A tryptophan on a helix of alkylmercury lyase, the target, lay at the heart of the binding site, with nonpolar residues nearby and an aspartate as its next neighbour. A 70-residue minibinder was varied against this site by single substitutions. All structures and effects on binding described here were predicted by computation, and none was measured.

Target sequence: MSHPTNIEPRNLAVRHFVYAHFVQHARPPSAAETAREFNMSAGQAEEIYQKLHRGHFLFLEPGSAHIRMANPFSARQSPFRVTTGRQTYAANCAWDMLGIPAMLGVDAQIEAECADCGGKITLAVKNGAVRHHNELIHFAVPFARWYDDLIFT

Starting binder sequence: QITFDLSGVSREDVKELLEEKGKKYGSYDPEEMEKVLDAFEKAVKNPDESGHFIFLLKKYLYSNALKPPQ

Predicted complex (target, then binder):
Amino acid sequence: MSHPTNIEPRNLAVRHFVYAHFVQHARPPSAAETAREFNMSAGQAEEIYQKLHRGHFLFLEPGSAHIRMANPFSARQSPFRVTTGRQTYAANCAWDMLGIPAMLGVDAQIEAECADCGGKITLAVKNGAVRHHNELIHFAVPFARWYDDLIFT
Amino acid sequence: QITFDLSGVSREDVKELLEEKGKKYGSYDPEEMEKVLDAFEKAVKNPDESGHFIFLLKKYLYSNALKPPQ
Repeated sequence: MSHPTNIEPRNLAVRHFVYAHFVQHARPPSAAETAREFNMSAGQAEEIYQKLHRGHFLFLEPGSAHIRMANPFSARQSPFRVTTGRQTYAANCAWDMLGIPAMLGVDAQIEAECADCGGKITLAVKNGAVRHHNELIHFAVPFARWYDDLIFT
Repeated sequence: QITFDLSGVSREDVKELLEEKGKKYGSYDPEEMEKVLDAFEKAVKNPDESGHFIFLLKKYLYSNALKPPQ
């Protein structure tokens, strides 16, 4: 059973397209780009984005149909940068900087900024293993936030 | 060395999260879930393993997002 619960097949296909587009371009498709891909109106694509947002399958900028994030990817710049071959992605949080290479199944070089000290953090994922390049770094995320599909605060 | 704070979290807490989020995202796989839970147990005992636990957790939850729908 690999089909996500509570998502219509067409909306699931749109979600997949959004993720594939993120992977290919390091940014989400606009509603217009999705509309062209699926031969639908821009309004129909926007409606699907709103449904996906309400279901927490992706998140839009407030009051718009612009995708802000599709976990683990951020459409906005972030202090968590993940480079995989020719693409550099922005991760939503410290967990998602590991989540991007985990999801893609690829090696990655990661650069992050420490919120506590402002220093640069570097690490790598190589053959499914996390490799550290610098000093001890500790991230604290309360367990209640582990259920949060969007670290949007 | 990167570590993530796991204080106050039990194996059962992680299992419930995996079941709830895995069901939502279509990532339900008991064998893979056990690997994530085992990684959690190791990370509780050795904080140096917490990054690997997070890596496996995210792999479990989000790998299906890139698979074409059936």

In the starting model, target W95 was met by binder F4, I54 and K58, and K58 also formed a salt bridge with target D96. The binder's N-terminal segment made backbone hydrogen bonds with target I137 and F139. Its first helix reached target W146, Y147, H56 and F57, and its C-terminal loop lay against target H16 and Y19. Each round was compared with the baseline, the best design up to that point.

Round 1 changed L to G at position 57, in the binder's third helix, where the leucine had no consistent contact with the target. Predicted affinity decreased sharply, and the substitution was discarded. The variant could not be placed reliably on the target. Leucine may have supported the helix that presents binder I54 and K58, whereas glycine offers no side chain for packing and favours helices poorly.

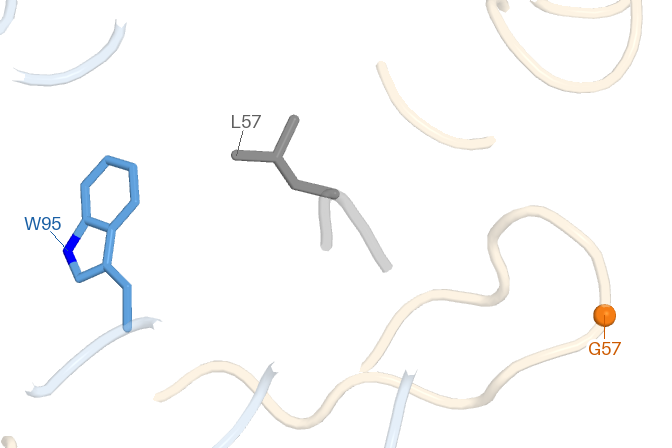
L to G at binder position 57, overlaid on the baseline pose near target W95, with the old side chain gray, the new residue orange and the target's residues blue. Only one of the repeated predictions is pictured each time, with dashes for its possible hydrogen bonds; the text goes by what most predictions agree on, which may be fewer bonds.

Round 2 substituted E to Y at position 20 of the first helix, where the glutamate only grazed target Y147. Predicted affinity was essentially unchanged, and the baseline stood. The tyrosine made marginal contact with target I151, suggesting that its ring found too little surface to cover for the extra bulk to matter.

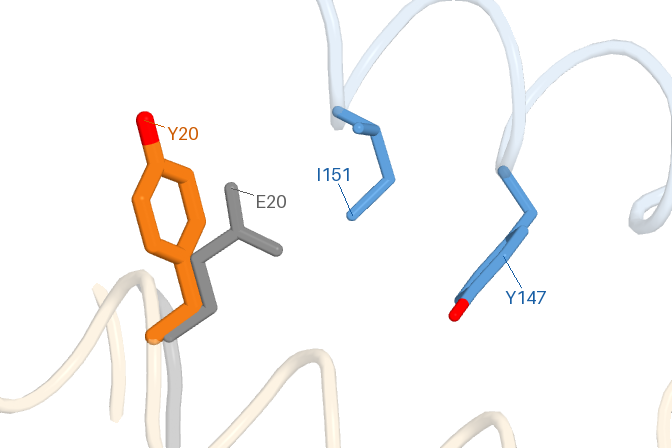
E to Y at binder position 20, with target Y147 and I151.

In round 3, the substitution was G to T at position 26, a loop residue with no lasting target contact. It was predicted to impair binding and was not kept. The threonine brushed target T5 and L12. Glycine can adopt backbone angles that are difficult for a β-branched residue, so strain in the loop may have outweighed these light contacts.

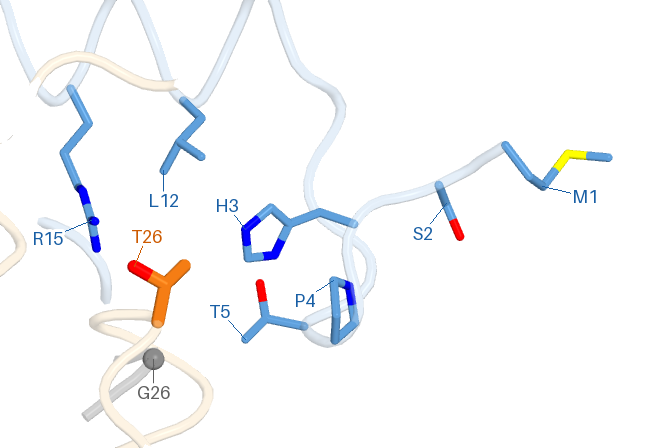
G to T at binder position 26, with target residues including T5, L12 and R15.

Round 4 tested I to V at position 54, in the third helix, where the isoleucine rested against target W95 and L98. The predicted stability of the complex stayed about the same, and isoleucine was retained. Valine reached both target residues too, so a branched nonpolar side chain one carbon smaller apparently sufficed.

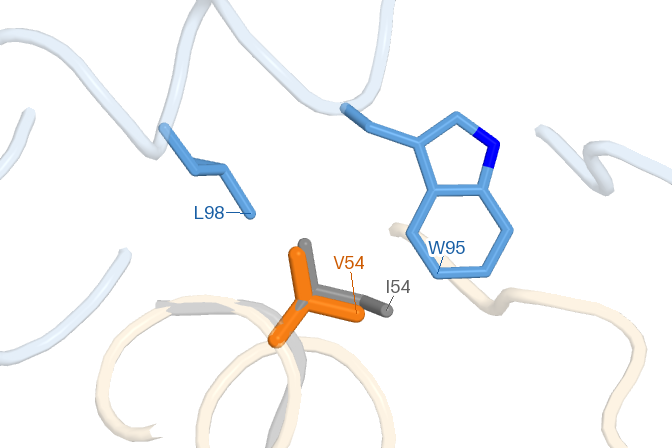
I to V at binder position 54, with target W95 and L98.

Round 5 changed the adjacent residue, F to L at position 53, whose ring lay against target W146. The substitution was predicted to destabilize the complex greatly and was dropped. Leucine scarcely reached W146, and binder F4 lost target L98 while gaining W146. The smaller, nonaromatic side chain probably failed to fill the space of the ring, disturbing the surrounding packing.

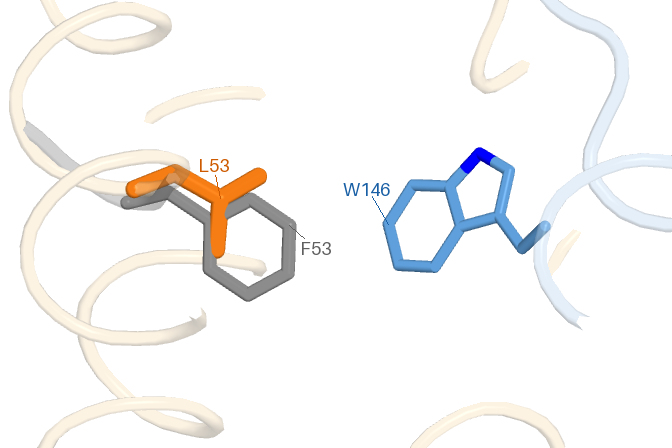
F to L at binder position 53, with target W146.

Round 6 introduced V to E at position 9, in the loop before the first helix, where the valine contacted target F143. Predicted affinity decreased, so valine stayed. The glutamate had nonetheless kept F143, touched target A144 and formed a hydrogen bond to its backbone. The cost of drawing a carboxylate out of water beside an aromatic surface may have exceeded the value of that bond.

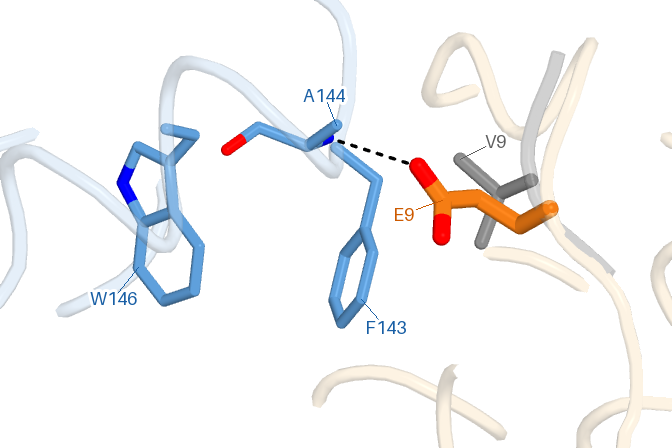
V to E at binder position 9, with target F143, A144 and W146.

Round 7 examined L to K at position 57, again replacing the third-helix leucine that lacked a regular partner on the target. Binding was predicted to be severely impaired, and the baseline was kept. Lysine did reach target W146, so the new contact did not account for the loss. Since glycine and the helix-compatible lysine both fared badly, the position probably needed nonpolar bulk to support the binder's own fold.

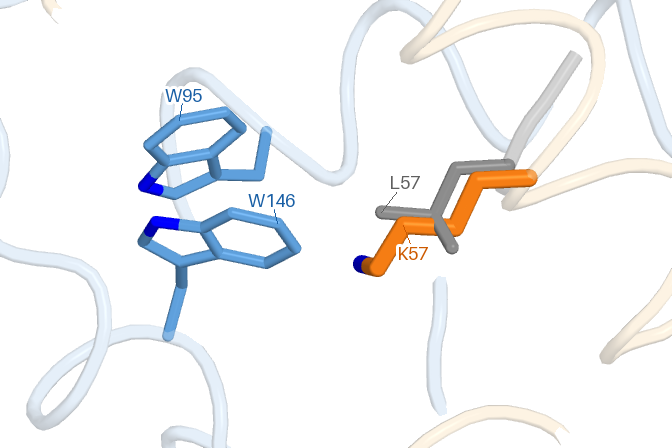
L to K at binder position 57, with target W95 and W146.

In round 8, K to L at position 21 replaced a first-helix lysine that had no persistent target contact. There was little change in predicted affinity, and the substitution was not adopted. Leucine settled against target Y147 and I151, a chemically suitable pairing. However, binder F4 lost target L98 and binder K24 lost target F57, among other shifts, so gains and losses may have cancelled.

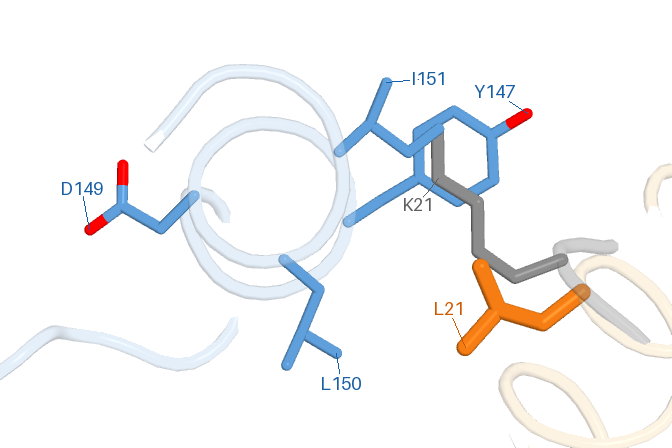
K to L at binder position 21, with target Y147, D149, L150 and I151.

Round 9 changed K to I at position 24 of the first helix. The lysine lay against target H56 and F57 and hydrogen-bonded to the backbone of target G55. Predicted affinity increased, and this variant became the baseline. Isoleucine kept H56 and F57, and the G55 bond gave way to one between the binder's backbone and target R15. Elsewhere, binder Y62 gained target D96 and G99, while binder Y25 lost F57. Removing a positive charge near R15 may have let this end of the helix sit more favourably.

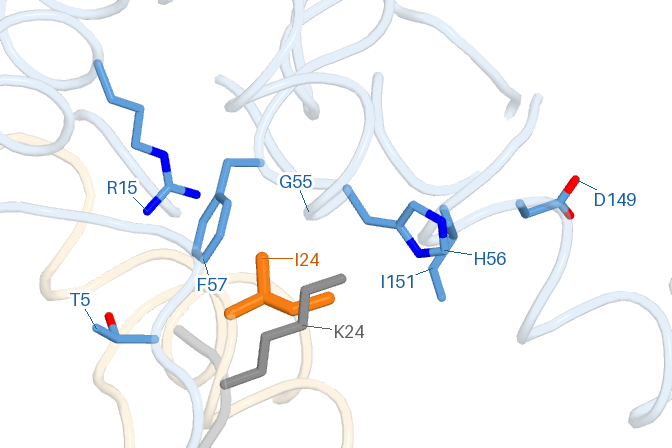
K to I at binder position 24, with target residues including R15, G55, H56 and F57.

Round 10 substituted I to Q at position 24, exchanging the isoleucine that touched target H56 and F57 and bonded through its backbone to R15. The change was predicted to leave binding much as it was, and isoleucine remained. Glutamine preserved the R15 bond and the H56 contact, and traded F57 for hydrogen bonds to target D149 and the H56 backbone. The similar showing of two uncharged residues suggested that the earlier gain owed more to losing the charge, or to the shared R15 bond, than to hydrophobicity.

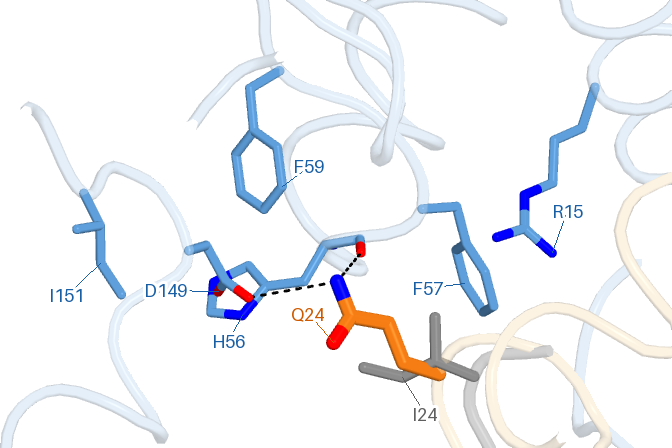
I to Q at binder position 24, with target residues including R15, H56, F57 and D149.

Round 11 tested A to V at position 65, in the C-terminal loop, where the alanine touched target Y19. This substitution was predicted to stabilize the complex and was carried forward alongside I24. Valine retained Y19 and also reached target M103. Its two additional methyl groups probably filled nonpolar space between the ring and the methionine. The gain came despite lost contacts elsewhere, between binder L6 and F53 and target W146, and between binder Y25 and target R15.

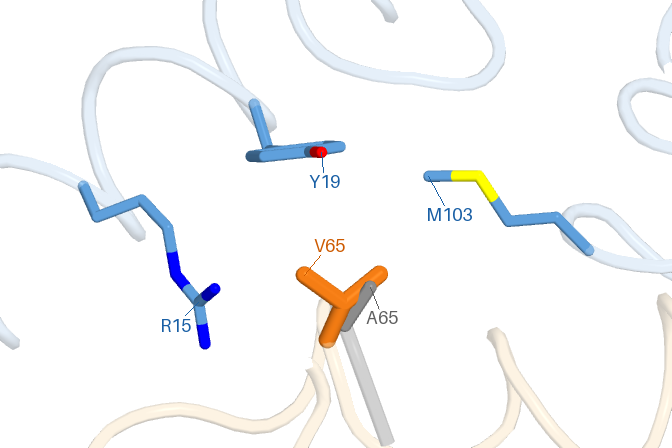
A to V at binder position 65, with target R15, Y19 and M103.

In round 12, Q to N at position 1 shortened the N-terminal residue, which leaned on target H132. Predicted affinity held roughly level, leaving the baseline in place. Asparagine only skimmed target H132, L136 and I137, which implied that the glutamine's closer contact had contributed little.

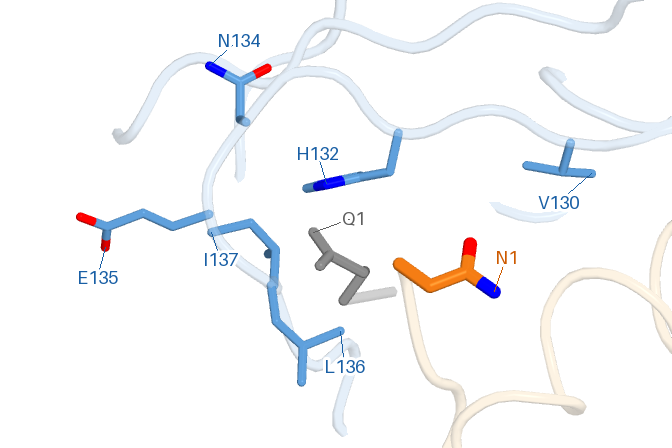
Q to N at binder position 1, with target residues including H132, L136 and I137.

Round 13 changed T to N at position 3, in the N-terminal segment, where the baseline threonine made glancing contact with target I137 through A140. No appreciable effect on binding was predicted, and threonine was kept. Asparagine lay against target H138 and formed a backbone hydrogen bond with F139. Such a bond requires no particular side chain, and threonine had made it in the starting model.

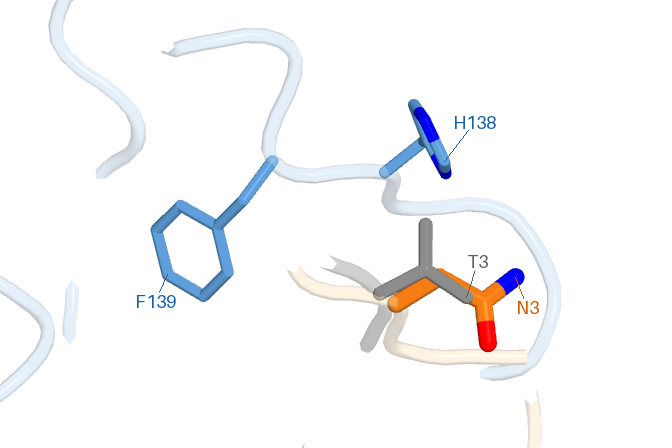
T to N at binder position 3, with target H138 and F139.

Round 14 introduced D to S at position 5, where the loop aspartate contacted target A140 and shared a backbone hydrogen bond with F143. The complex was predicted to be about equally stable, and the baseline was unchanged. Serine kept A140, while its backbone bonded to target F139 instead. The negative charge therefore appeared dispensable in a segment held partly through its main chain.

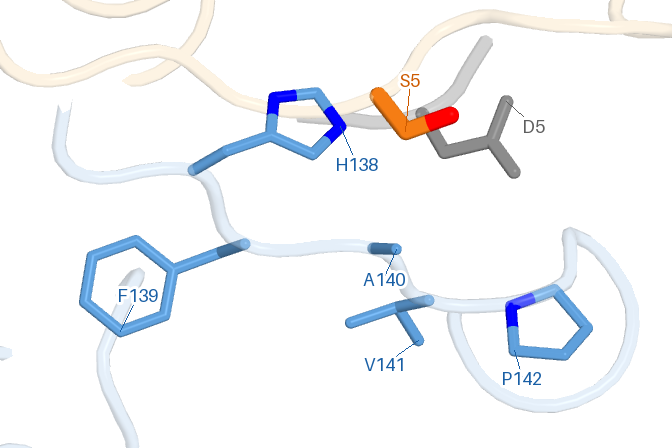
D to S at binder position 5, with target H138 through P142.

Round 15 examined Q to D at position 1, placing an acid where the glutamine met target H132. Predicted affinity was about the same, and glutamine stayed. Aspartate contacted target L136 and made backbone hydrogen bonds with E135 and I137. At a probably exposed chain end, these bonds may simply have replaced comparable ones to water.

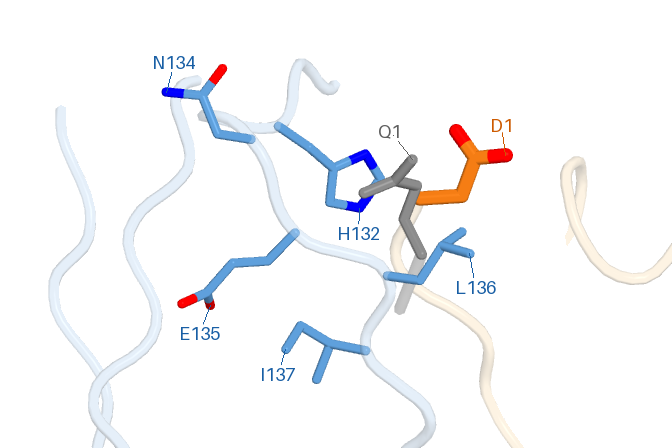
Q to D at binder position 1, with target H132 and N134 through I137.

In round 16, the substitution was F to V at position 4, whose ring sat against target W95, L98 and F139. It was predicted neither to improve nor to impair binding appreciably, and was not retained. Valine held W95 and F139 but lost L98. New contacts from binder L6 to target W146, and from binder E20 and K21 to target Y147, may have compensated for the smaller side chain.

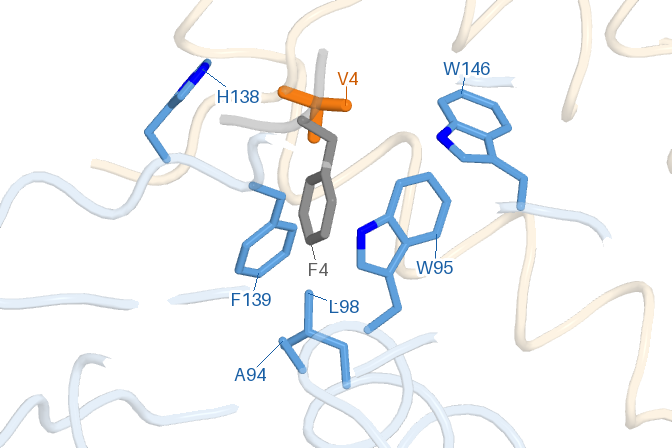
F to V at binder position 4, with target residues including W95, L98, F139 and W146.

Round 17 changed Y to D at position 28, a loop tyrosine that rested on target H3. Predicted affinity hardly moved, and the baseline stood. Aspartate formed a hydrogen bond with target S2 instead. Both partners lay at the target's N-terminus, which may have been too mobile to reward either interaction much.

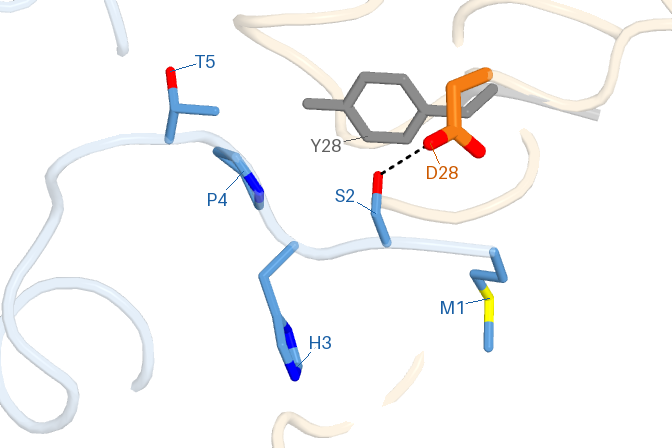
Y to D at binder position 28, with target M1 through T5.

The best design overall was the baseline set in round 11, which combined K to I at position 24 with A to V at position 65. Its predicted affinity was far higher than that of the starting binder, and its interface was modelled with confidence.

Final binder sequence: QITFDLSGVSREDVKELLEEKGKIYGSYDPEEMEKVLDAFEKAVKNPDESGHFIFLLKKYLYSNVLKPPQ

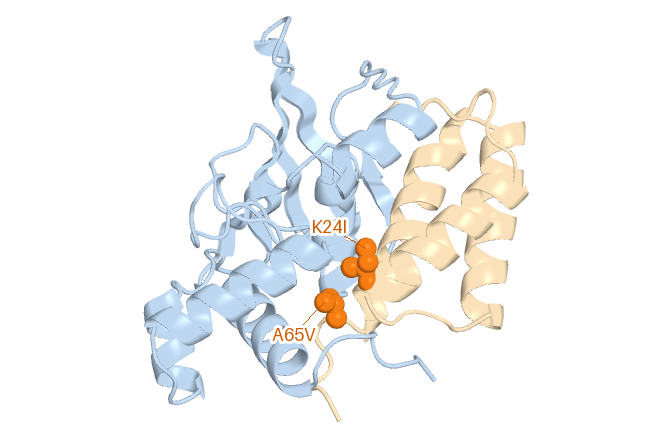
The final complex, with the target pale blue, the binder pale orange and the substituted side chains I24 and V65 as orange spheres.

Taken together, the predictions favoured a binder that covered target W95, L98 and F139 with nonpolar side chains at positions 4 and 54, either of which tolerated valine. They favoured an uncharged residue at position 24, isoleucine or glutamine, beside target R15 and H56, and valine over alanine at position 65, against target Y19 and M103. The modelled interface also rested on untested binder residues: K58 and Y62 made polar bonds to target D96, while I2, L17, F55 and L66 supplied nonpolar contacts around target I137, W146, P101 and Y19, respectively. Binder positions 1, 3, 5, 20, 21 and 28 accepted the substitutions tried with little predicted effect.

The predictions also favoured keeping the aromatic ring at binder position 53 and the leucine at 57, although neither was a steady target contact in the final model. They disfavoured an acid at position 9 beside target F143, and threonine in place of the loop glycine at 26. Added contacts alone were a poor guide to predicted affinity, particularly when they placed a charged side chain against the target's aromatic residues.